# Side-chain swaps in an antibody Fv against a Nitrosopumilales glutaredoxin

Target, glutaredoxin from Nitrosopumilales: MEKIIVFVVPAVNGHLKIIQSNLKMNHKIEILTTPSCGNCKVVEAMLDEMNIKYTVIDVTEKPEYLEKYPIFTAPGVVIDDKLVFTGIPKKHELLEKLSA

Starting Fv, numbered sequentially along each chain: VH: QVQLQQSDAELVKPGASVKISCKASGYDFTTLSFHWVKQKPEQGLEWIGYIFMTNLKAKYNEKFKGKATLTADKSSSTAYMQLNSLTSEDSAVYFCKMGVEQYWGQGTTLTVSS VL: DIVMTQSQKFMSTSLGNRVSVTCKASQNVGYQLAWFQQKPGQSPKTLIYSASNRHSGVPDRFTGSGSGTDFTLTINNVQSEDLAEYFCQQYYNGLLTFGGGTKLEIK

Co-folded model of the target and the binder:
């Protein structure tokens, strides 16, 4: 299933800029986290803003996830059973991966 | 602030073994892994392996399997690397690193000499 | 193994110039690439992680770009303290390899 997401951002010239993205809403998204991870909260907020569902996995409680998805920097962003990002992804890079 | 303190330089004979330590201070137990890196003079960096602190499982560069053994002690926040059957090719500076990819120890110089 | 190639082993420049250090991966590593700086006699220092994210305390004149197989570290307004060797490292999916390094000299 696809969903068009539109963002309205200020432009330098004082006009509003519209950014349109064609998201697939059937992605399985898991965020690999640790308890003290500020950057993990940033990624979660980014996904929340986009109304995208995801699961939070604490790798200190479920260390078997590190065998399958080895991360050295939290967060890890797993999309459709593939580790795609470590750290905070740029918004446009995340949208690009979710539009494929 | 996180600091990594490695054990002192070693001078050893061929055929011996050595165990290098790396102690983290200011360490949060949520840090995921310790990595080990080899550097010979005027040469590049080689990744040896890493150990996850959550389950104490290690993964090795194939080149170093049988040469290096990685262990850790969670209670003391210390990682260890044992190097076996030393030859002159093992003479190098060995670095540990940990945290979210960015903290490096000061290095431990190993000299294997007859 | 994912081979990381830094085709230029030595580069020479003047103060204030822009230089670009390149790194090519033998296969797609996504964004899981770091850049390190090593000054003579010192431990390496992380400059860039996740291809383009500057590590804390790294000057804005260091920028990372690229994804997949082709990566660039750009140093703008080169300073004398930038005399160092620069390494890339991929860490895609728990497999780690370093590039061979690029030594930057300042005339």
């Amino acid at each position: 299933m696809e969903k068009i997401i539109v963002f309205v951002v200020p432009a330098v010239n004082g006009h509003l800029k519209i950014i349109q993205s064609n998201l697939k809403m059937n992605h399985k998204i898991e965020i690999l986290t640790t308890p003290s991870c500020g950057n993990c909260k940033v990624v979660e907020a980014m996904l929340d803003e986009m109304n995208i569902k995801y699961t939070v996995i604490d790798v200190t409680e479920k260390p078997e996830y590190l065998e399958k998805y080895p991360i050295f920097t939290a967060p890890g962003v797993v999309i459709d059973d593939k580790l795609v990002f470590t750290g905070i992804p740029k918004k446009h890079e995340l949208l690009e991966k979710l539009s494929a | 602030q996180v600091q990594l303190q490695q054990s002192d330089a070693e001078l050893v004979k061929p055929g011996a073994s050595v165990k290098i330590s790396c102690k983290a201070s200011g360490y949060d137990f949520t840090t995921l892994s310790f990595h080990w890196v080899k550097q010979k003079p005027e040469q590049g960096l080689e990744w040896i392996g890493y150990i996850f602190m959550t389950n104490l499982k290690a993964k090795y560069n194939e080149k170093f399997k049988g040469k290096a053994t990685l262990t850790a002690d969670k209670s003391s926040s210390t990682a260890y690397m044992q190097l076996n059957s030393l030859t002159s090719e093992d003479s190098a500076v060995y670095f540990c690193k940990m945290g979210v990819e960015q903290y490096w120890g000061q290095g431990t110089t190993l000299t294997v000499s007859s | 193994d994912i081979v990381m190639t830094q085709s230029q082993k030595f580069m020479s420049t003047s103060l204030g110039n822009r230089v670009s250090v390149t790194c090519k991966a033998s296969q797609n590593v996504g964004y899981q690439l770091a850049w390190f700086q090593q000054k003579p006699g010192q431990s390496p220092k992380t400059l860039i992680y996740s291809a383009s994210n500057r590590h804390s305390g790294v000057p804005d004149r260091f920028t990372g770009s690229g994804s997949g197989t082709d990566f660039t570290l750009t140093i703008n307004n080169v300073q004398s303290e930038d005399l160092a060797e620069y390494f890339c490292q991929q860490y895609y999916n728990g497999l780690l390899t370093f590039g061979g390094g690029t030594k930057l000299e300042i005339k």

All structures and binding changes described here are computational predictions, not measurements.

## Light-chain Y31I

Light-chain Y31, in CDR-L1, rests against target F85 on a strand and E93 on a helix. Swapping it for isoleucine is predicted to diminish binding sharply, and the mutant has no reliable docked position. A short, branched side chain probably cannot span these residues as the tyrosine ring does. The starting Fv remains the parent sequence, the best so far and the baseline for comparison.

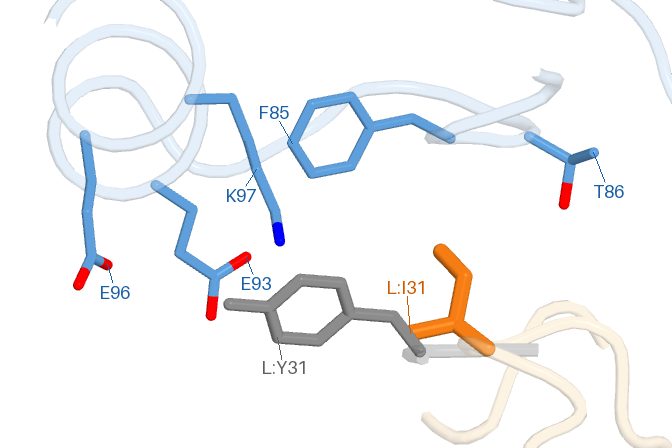
Light-chain Y31I near target F85, T86 and E93, with the old side chain gray, the new one orange and target residues blue. Here and below, any dashes link polar atoms that lie close in one sampled model; the text goes by what most predictions agree on, which may be fewer bonds.

## Heavy-chain S33F

Heavy-chain S33, in CDR-H1, only grazes target F72. With phenylalanine here, predicted affinity falls steeply and the swap is dropped. The complex cannot be modelled with confidence. Several binder side chains already surround F72, so another ring may simply have no room.

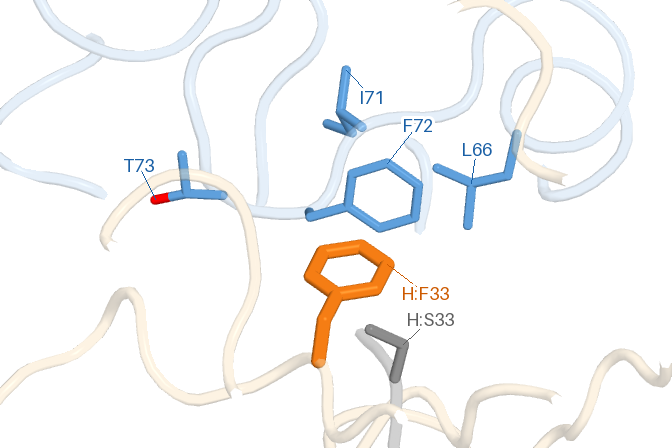
Heavy-chain S33F beside target L66, I71, F72 and T73.

## Heavy-chain T54S

In CDR-H2, heavy-chain T54 lies against target T60 and L66. Serine makes predicted binding much weaker, so the parent sequence stands. No dependable binding mode emerges. Because the swap keeps the hydroxyl and removes a methyl group, the nonpolar part of threonine seems to be what matters.

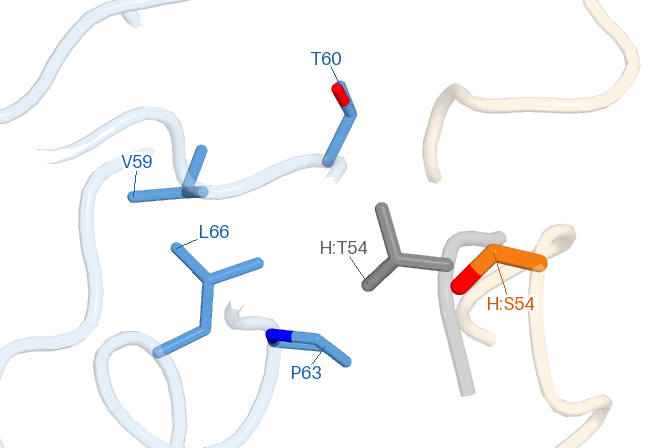
Heavy-chain T54S, laid onto the parent's pose, with target V59, T60, P63 and L66.

## Heavy-chain T30L

Heavy-chain T30, in CDR-H1, makes glancing contact with target T34, P35 and S36. The predicted effect of leucine is strongly negative, and it is not kept. The mutant's placement is uncertain, and such faint original contacts do not explain so large a loss.

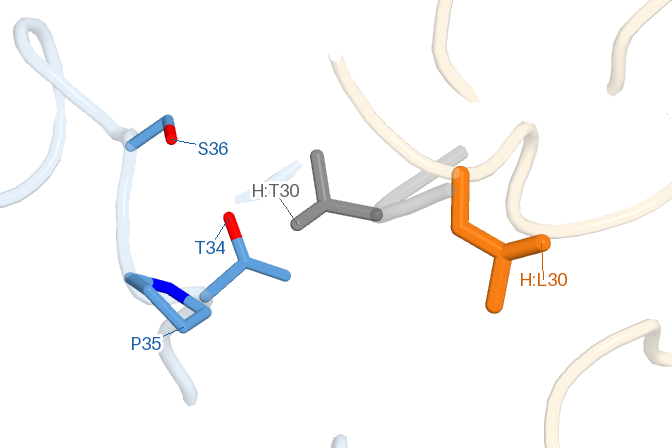
Heavy-chain T30L, laid onto the parent's pose, next to target T34, P35 and S36.

## Heavy-chain T54V

This mutant replaces heavy-chain T54, the neighbor of target T60 and L66, with valine. Predicted affinity increases, and the mutant becomes the parent sequence. V54 keeps the contact with T60 and meets helical P63 in place of L66. Valine has threonine's branched shape with a methyl instead of the hydroxyl. Together with the serine result, this suggests that the patch prefers nonpolar contact.

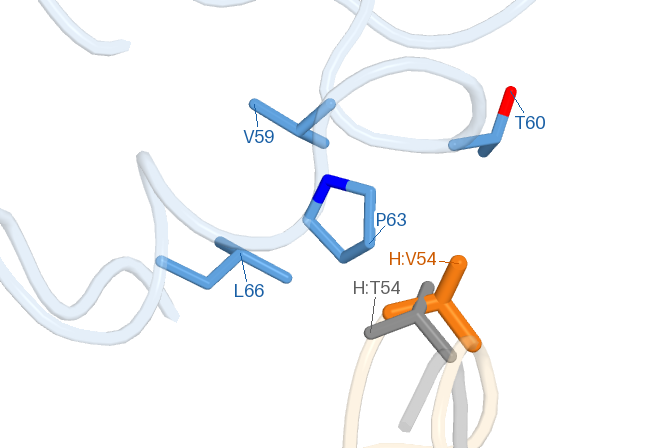
Heavy-chain T54V among target V59, T60, P63 and L66.

## Heavy-chain E101S

Heavy-chain E101, in CDR-H3, hydrogen-bonds to target T73 in the starting complex but only brushes it in the current parent. On swapping to serine, predicted affinity decreases greatly, and glutamate stays. The mutant yields no trustworthy complex. Glutamate's reach or charge may matter, though its light contact leaves the cause unclear.

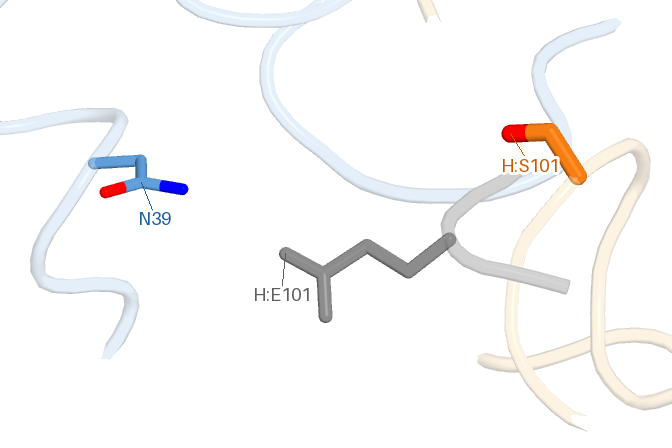
Heavy-chain E101S, laid onto the parent's pose, with target N39.

## Light-chain G94L

Light-chain G94, in CDR-L3, sits at the fringe of target P70 and F72. Leucine is predicted to diminish binding severely and is discarded. L94 does lie against P70, but light-chain Y91 loses its contact with F72. The added bulk, or the loss of glycine's backbone freedom, probably disturbs how this loop meets F72.

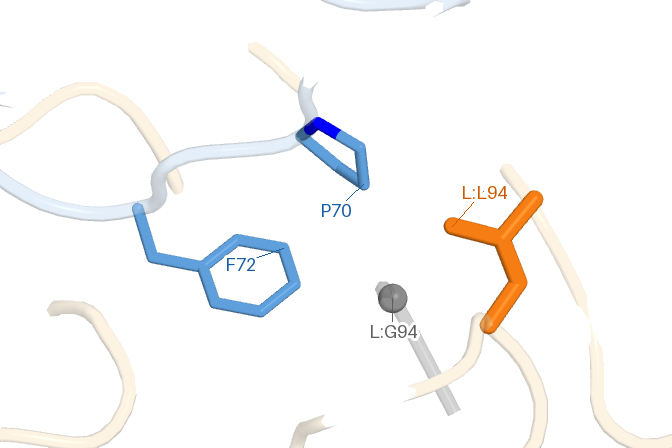
Light-chain G94L beside target P70 and F72.

## Light-chain Q32P

Light-chain Q32, in CDR-L1, contacts T86 on a target strand. Proline leaves predicted binding about the same, so the parent sequence is retained. P32 leans on target L83 and V84 instead. Light-chain Y31 also reaches V84, while light-chain Y91 contacts T86 and hydrogen-bonds to it. The rearranged contacts appear to compensate for the lost glutamine without improving on it.

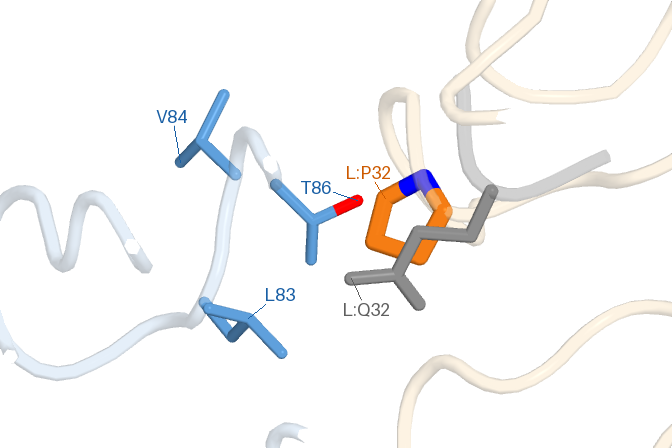
Light-chain Q32P along target L83, V84 and T86.

## Heavy-chain F52V

The ring of heavy-chain F52, in CDR-H2, touches target L66, P70 and F72. Predicted binding is far weaker with valine, which is not carried forward. V52 retains only L66, and the Fv shifts on the target. Heavy-chain H35 and Y50 lose F72, and heavy-chain T30 loses a contact with target C37. Heavy-chain L32 gains L66 and heavy-chain M98 gains F72, apparently too little to compensate. Valine is probably too small to bridge the target's helix and the following loop.

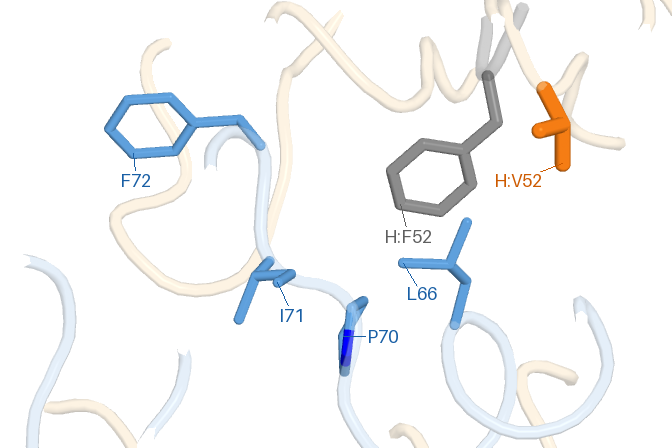
Heavy-chain F52V facing target L66, P70, I71 and F72.

## Heavy-chain H35W

Heavy-chain H35, in CDR-H1, is another side chain bordering target F72. With tryptophan, predicted affinity is essentially unchanged, and histidine stays. W35 still touches F72. Elsewhere, heavy-chain N55 gains target P63 and heavy-chain T30 loses target C37. Either ring seems able to line this side of F72.

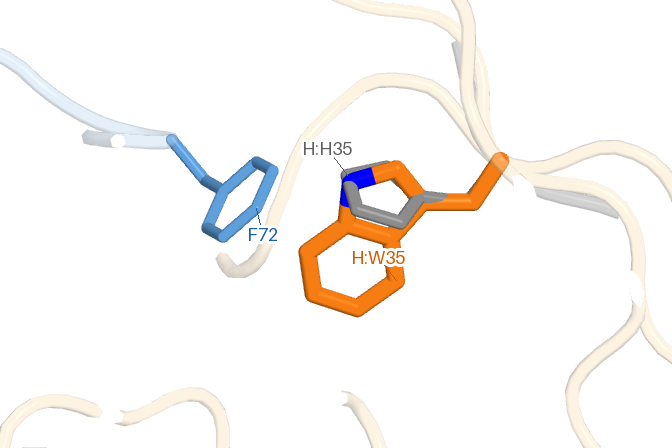
Heavy-chain H35W next to target F72.

## Heavy-chain F29N

Heavy-chain F29, in CDR-H1, hydrogen-bonds to target T34 through its own backbone. The predicted effect of asparagine is neutral, leaving the parent sequence in place. N29 preserves that bond and adds one to the backbone of target P35, while heavy-chain N55 meets target P63. The new bond may do little more than replace bonds to water.

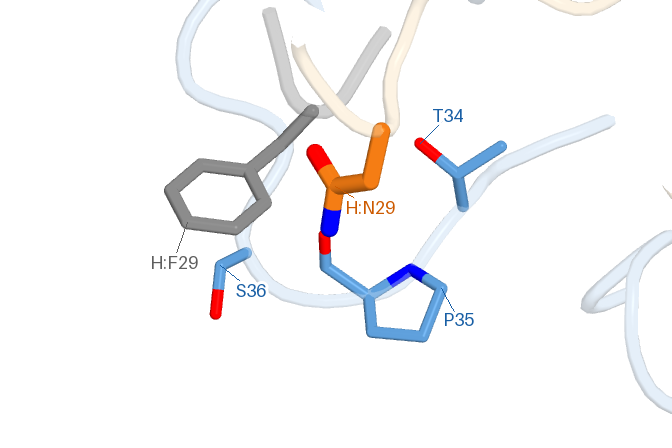
Heavy-chain F29N by target T34, P35 and S36.

## Heavy-chain Y50M

Heavy-chain Y50, in CDR-H2, sits against the ring of target F72. Predicted affinity falls a long way with methionine, and the swap is set aside. The modelled Fv finds no well-defined position. Methionine is hydrophobic but flexible, and probably cannot replace the flat, rigid surface of tyrosine.

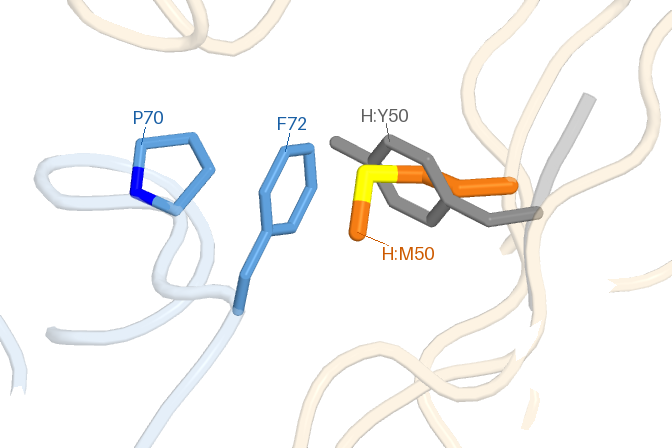
Heavy-chain Y50M with target P70 and F72.

## Heavy-chain L32V

Heavy-chain L32, in CDR-H1, nestles among target T34, V59, I71 and F72. Shortening it to valine is predicted to diminish binding greatly, so leucine remains. The resulting docking is too uncertain to interpret. Leucine's length is probably needed to fill this largely nonpolar hollow between target loops.

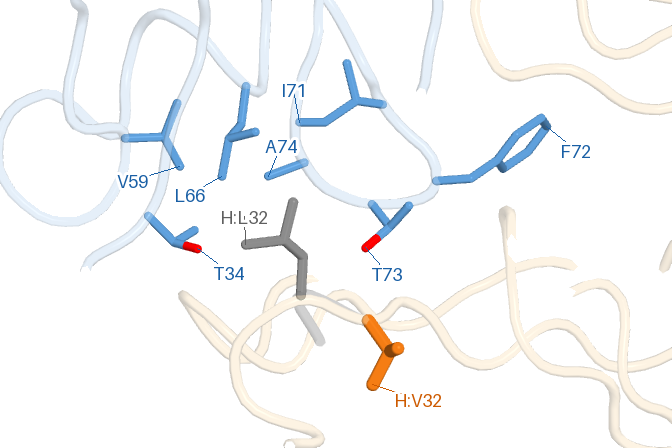
Heavy-chain L32V surrounded by target T34, V59, I71 and F72.

## Heavy-chain F29L

Here leucine replaces heavy-chain F29, whose backbone bonds to target T34. Predicted affinity holds roughly steady, and the parent sequence does not change. L29 only skims T34, without the hydrogen bond. Since asparagine is also tolerated, neither the ring nor that bond appears essential.

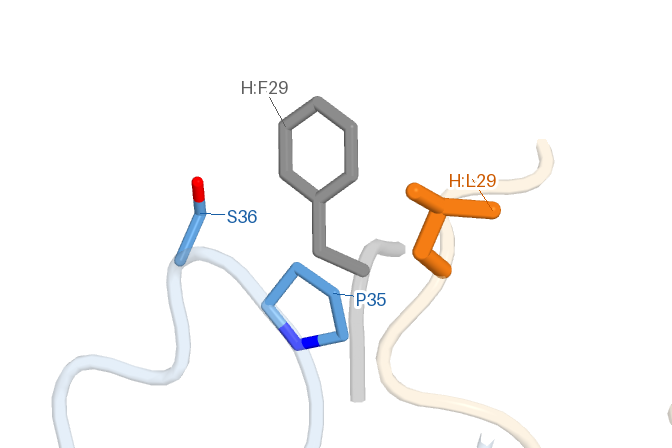
Heavy-chain F29L near target P35 and S36.

## Heavy-chain F52Y

This swap adds a hydroxyl to heavy-chain F52, which contacts target L66, P70 and F72. It is predicted to boost binding, and the mutant, carrying both V54 and Y52, becomes the parent sequence. Y52 keeps L66 and F72, gives up P70 and hydrogen-bonds to the backbone of target I71. Heavy-chain N55 gains target P63, while heavy-chain T30 loses target C37 and light-chain N53 loses a bond to the target I88 backbone. The benefit likely comes from adding a polar anchor while preserving the ring's size and fit.

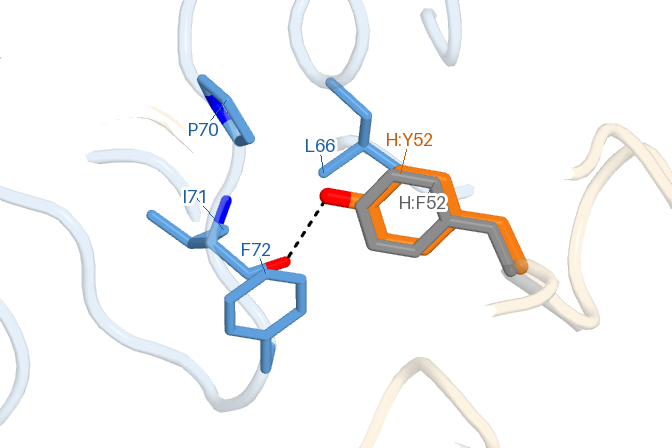
Heavy-chain F52Y against target L66, P70, I71 and F72.

## Heavy-chain T30R

In the current parent, heavy-chain T30 has only a faint contact with target T34. Arginine produces no clear change in predicted binding and is not adopted. R30 extends to target S36 and C37. Heavy-chain E101 settles against target T73, but heavy-chain L32 loses target V59, so gains and losses may cancel. Size alone cannot explain the earlier leucine result. This position may tolerate polar side chains better, although the two swaps have different parents.

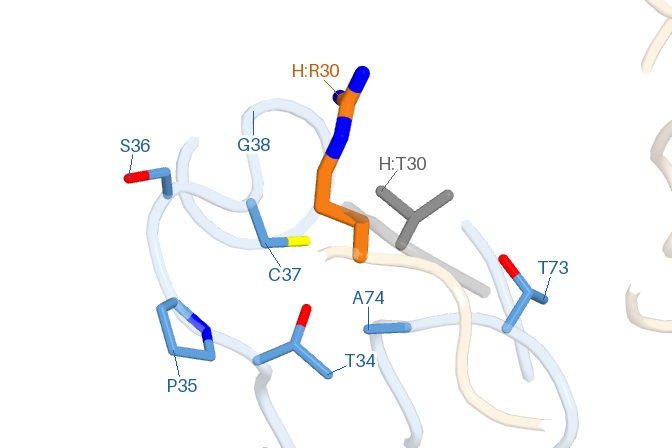
Heavy-chain T30R near target T34, P35, S36 and C37.

## Heavy-chain Y50V

Valine now replaces heavy-chain Y50 at its contact with target F72. The predicted effect is heavily negative, and tyrosine is kept. V50 makes no consistent target contact, and the Fv moves. In the heavy chain, L32 loses target T34, H35 loses target F72 and Y52 loses its bond to target I71. Heavy-chain F29 instead meets F72 and T73, and the heavy-chain T30 backbone bonds to T73. As with methionine, removing the ring seems to undermine the pocket around F72.

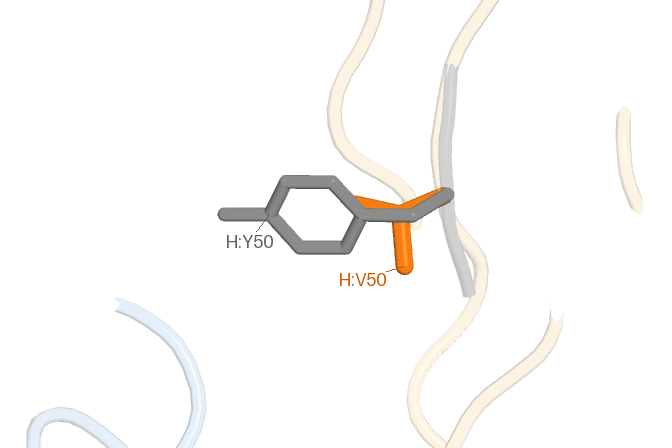
Heavy-chain Y50V, with the parent laid onto the mutant's pose and no target residue close enough to draw.

## Heavy-chain Y52W

Heavy-chain Y52 contacts target L66 and F72 and bonds to the I71 backbone. With tryptophan, predicted affinity decreases markedly, so the parent sequence stands. W52 still bonds to that backbone and touches L66, but lies against I71 and T73 instead of F72. Heavy-chain N55 loses target P63, and light-chain S50 loses a hydrogen bond to target T86. The larger ring probably displaces its surroundings, and the I71 bond alone does not appear sufficient.

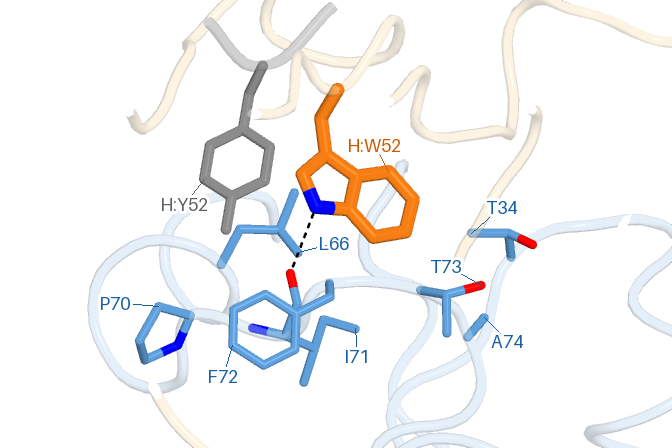
Heavy-chain Y52W among target L66, I71, F72 and T73.

## The resulting Fv

The best design overall carries heavy-chain T54V and F52Y, with the light chain unaltered. Its predicted binding is much stronger than that of the starting Fv, and its interface is modelled with moderate confidence.

Final sequence: VH: QVQLQQSDAELVKPGASVKISCKASGYDFTTLSFHWVKQKPEQGLEWIGYIYMVNLKAKYNEKFKGKATLTADKSSSTAYMQLNSLTSEDSAVYFCKMGVEQYWGQGTTLTVSS VL: DIVMTQSQKFMSTSLGNRVSVTCKASQNVGYQLAWFQQKPGQSPKTLIYSASNRHSGVPDRFTGSGSGTDFTLTINNVQSEDLAEYFCQQYYNGLLTFGGGTKLEIK

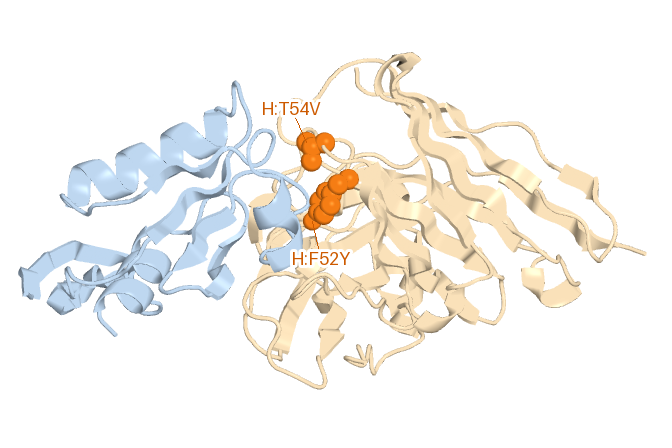
The whole final complex, with the target pale blue, the Fv pale orange and the side chains that differ from the start as orange spheres.

## What this target wants from a binder

The predictions favor a close-fitting, aromatic-rich pocket around target F72, formed by heavy-chain L32, H35, Y50, Y52 and V100 and light-chain Y91 and L96. In the heavy chain, they favor leucine at 32 and tyrosine at 50. Position 52 does best with a single aromatic ring that can also bond to the target I71 backbone, and position 54 with a small, branched, nonpolar side chain against target T60 and P63.

Around this core, the predictions support keeping light-chain Y31 on target F85 and E93, and heavy-chain E101 near target T73. The modelled interface also includes a salt bridge from heavy-chain K57 to target E67, and hydrogen bonds from light-chain S50 and S52 to target T86 and K90, respectively, though no swap tests these directly. Heavy-chain 29 and 35 and light-chain 32 accept the alternatives tried, without predicted gain.

The swaps to avoid, by these predictions, are those that shrink heavy-chain 32, 50, 52, 54 or 101, remove the ring at light-chain 31, or put leucine at heavy-chain 30. Extra bulk near target F72 is also disfavored at heavy-chain 33 and light-chain 94, as is tryptophan at heavy-chain 52.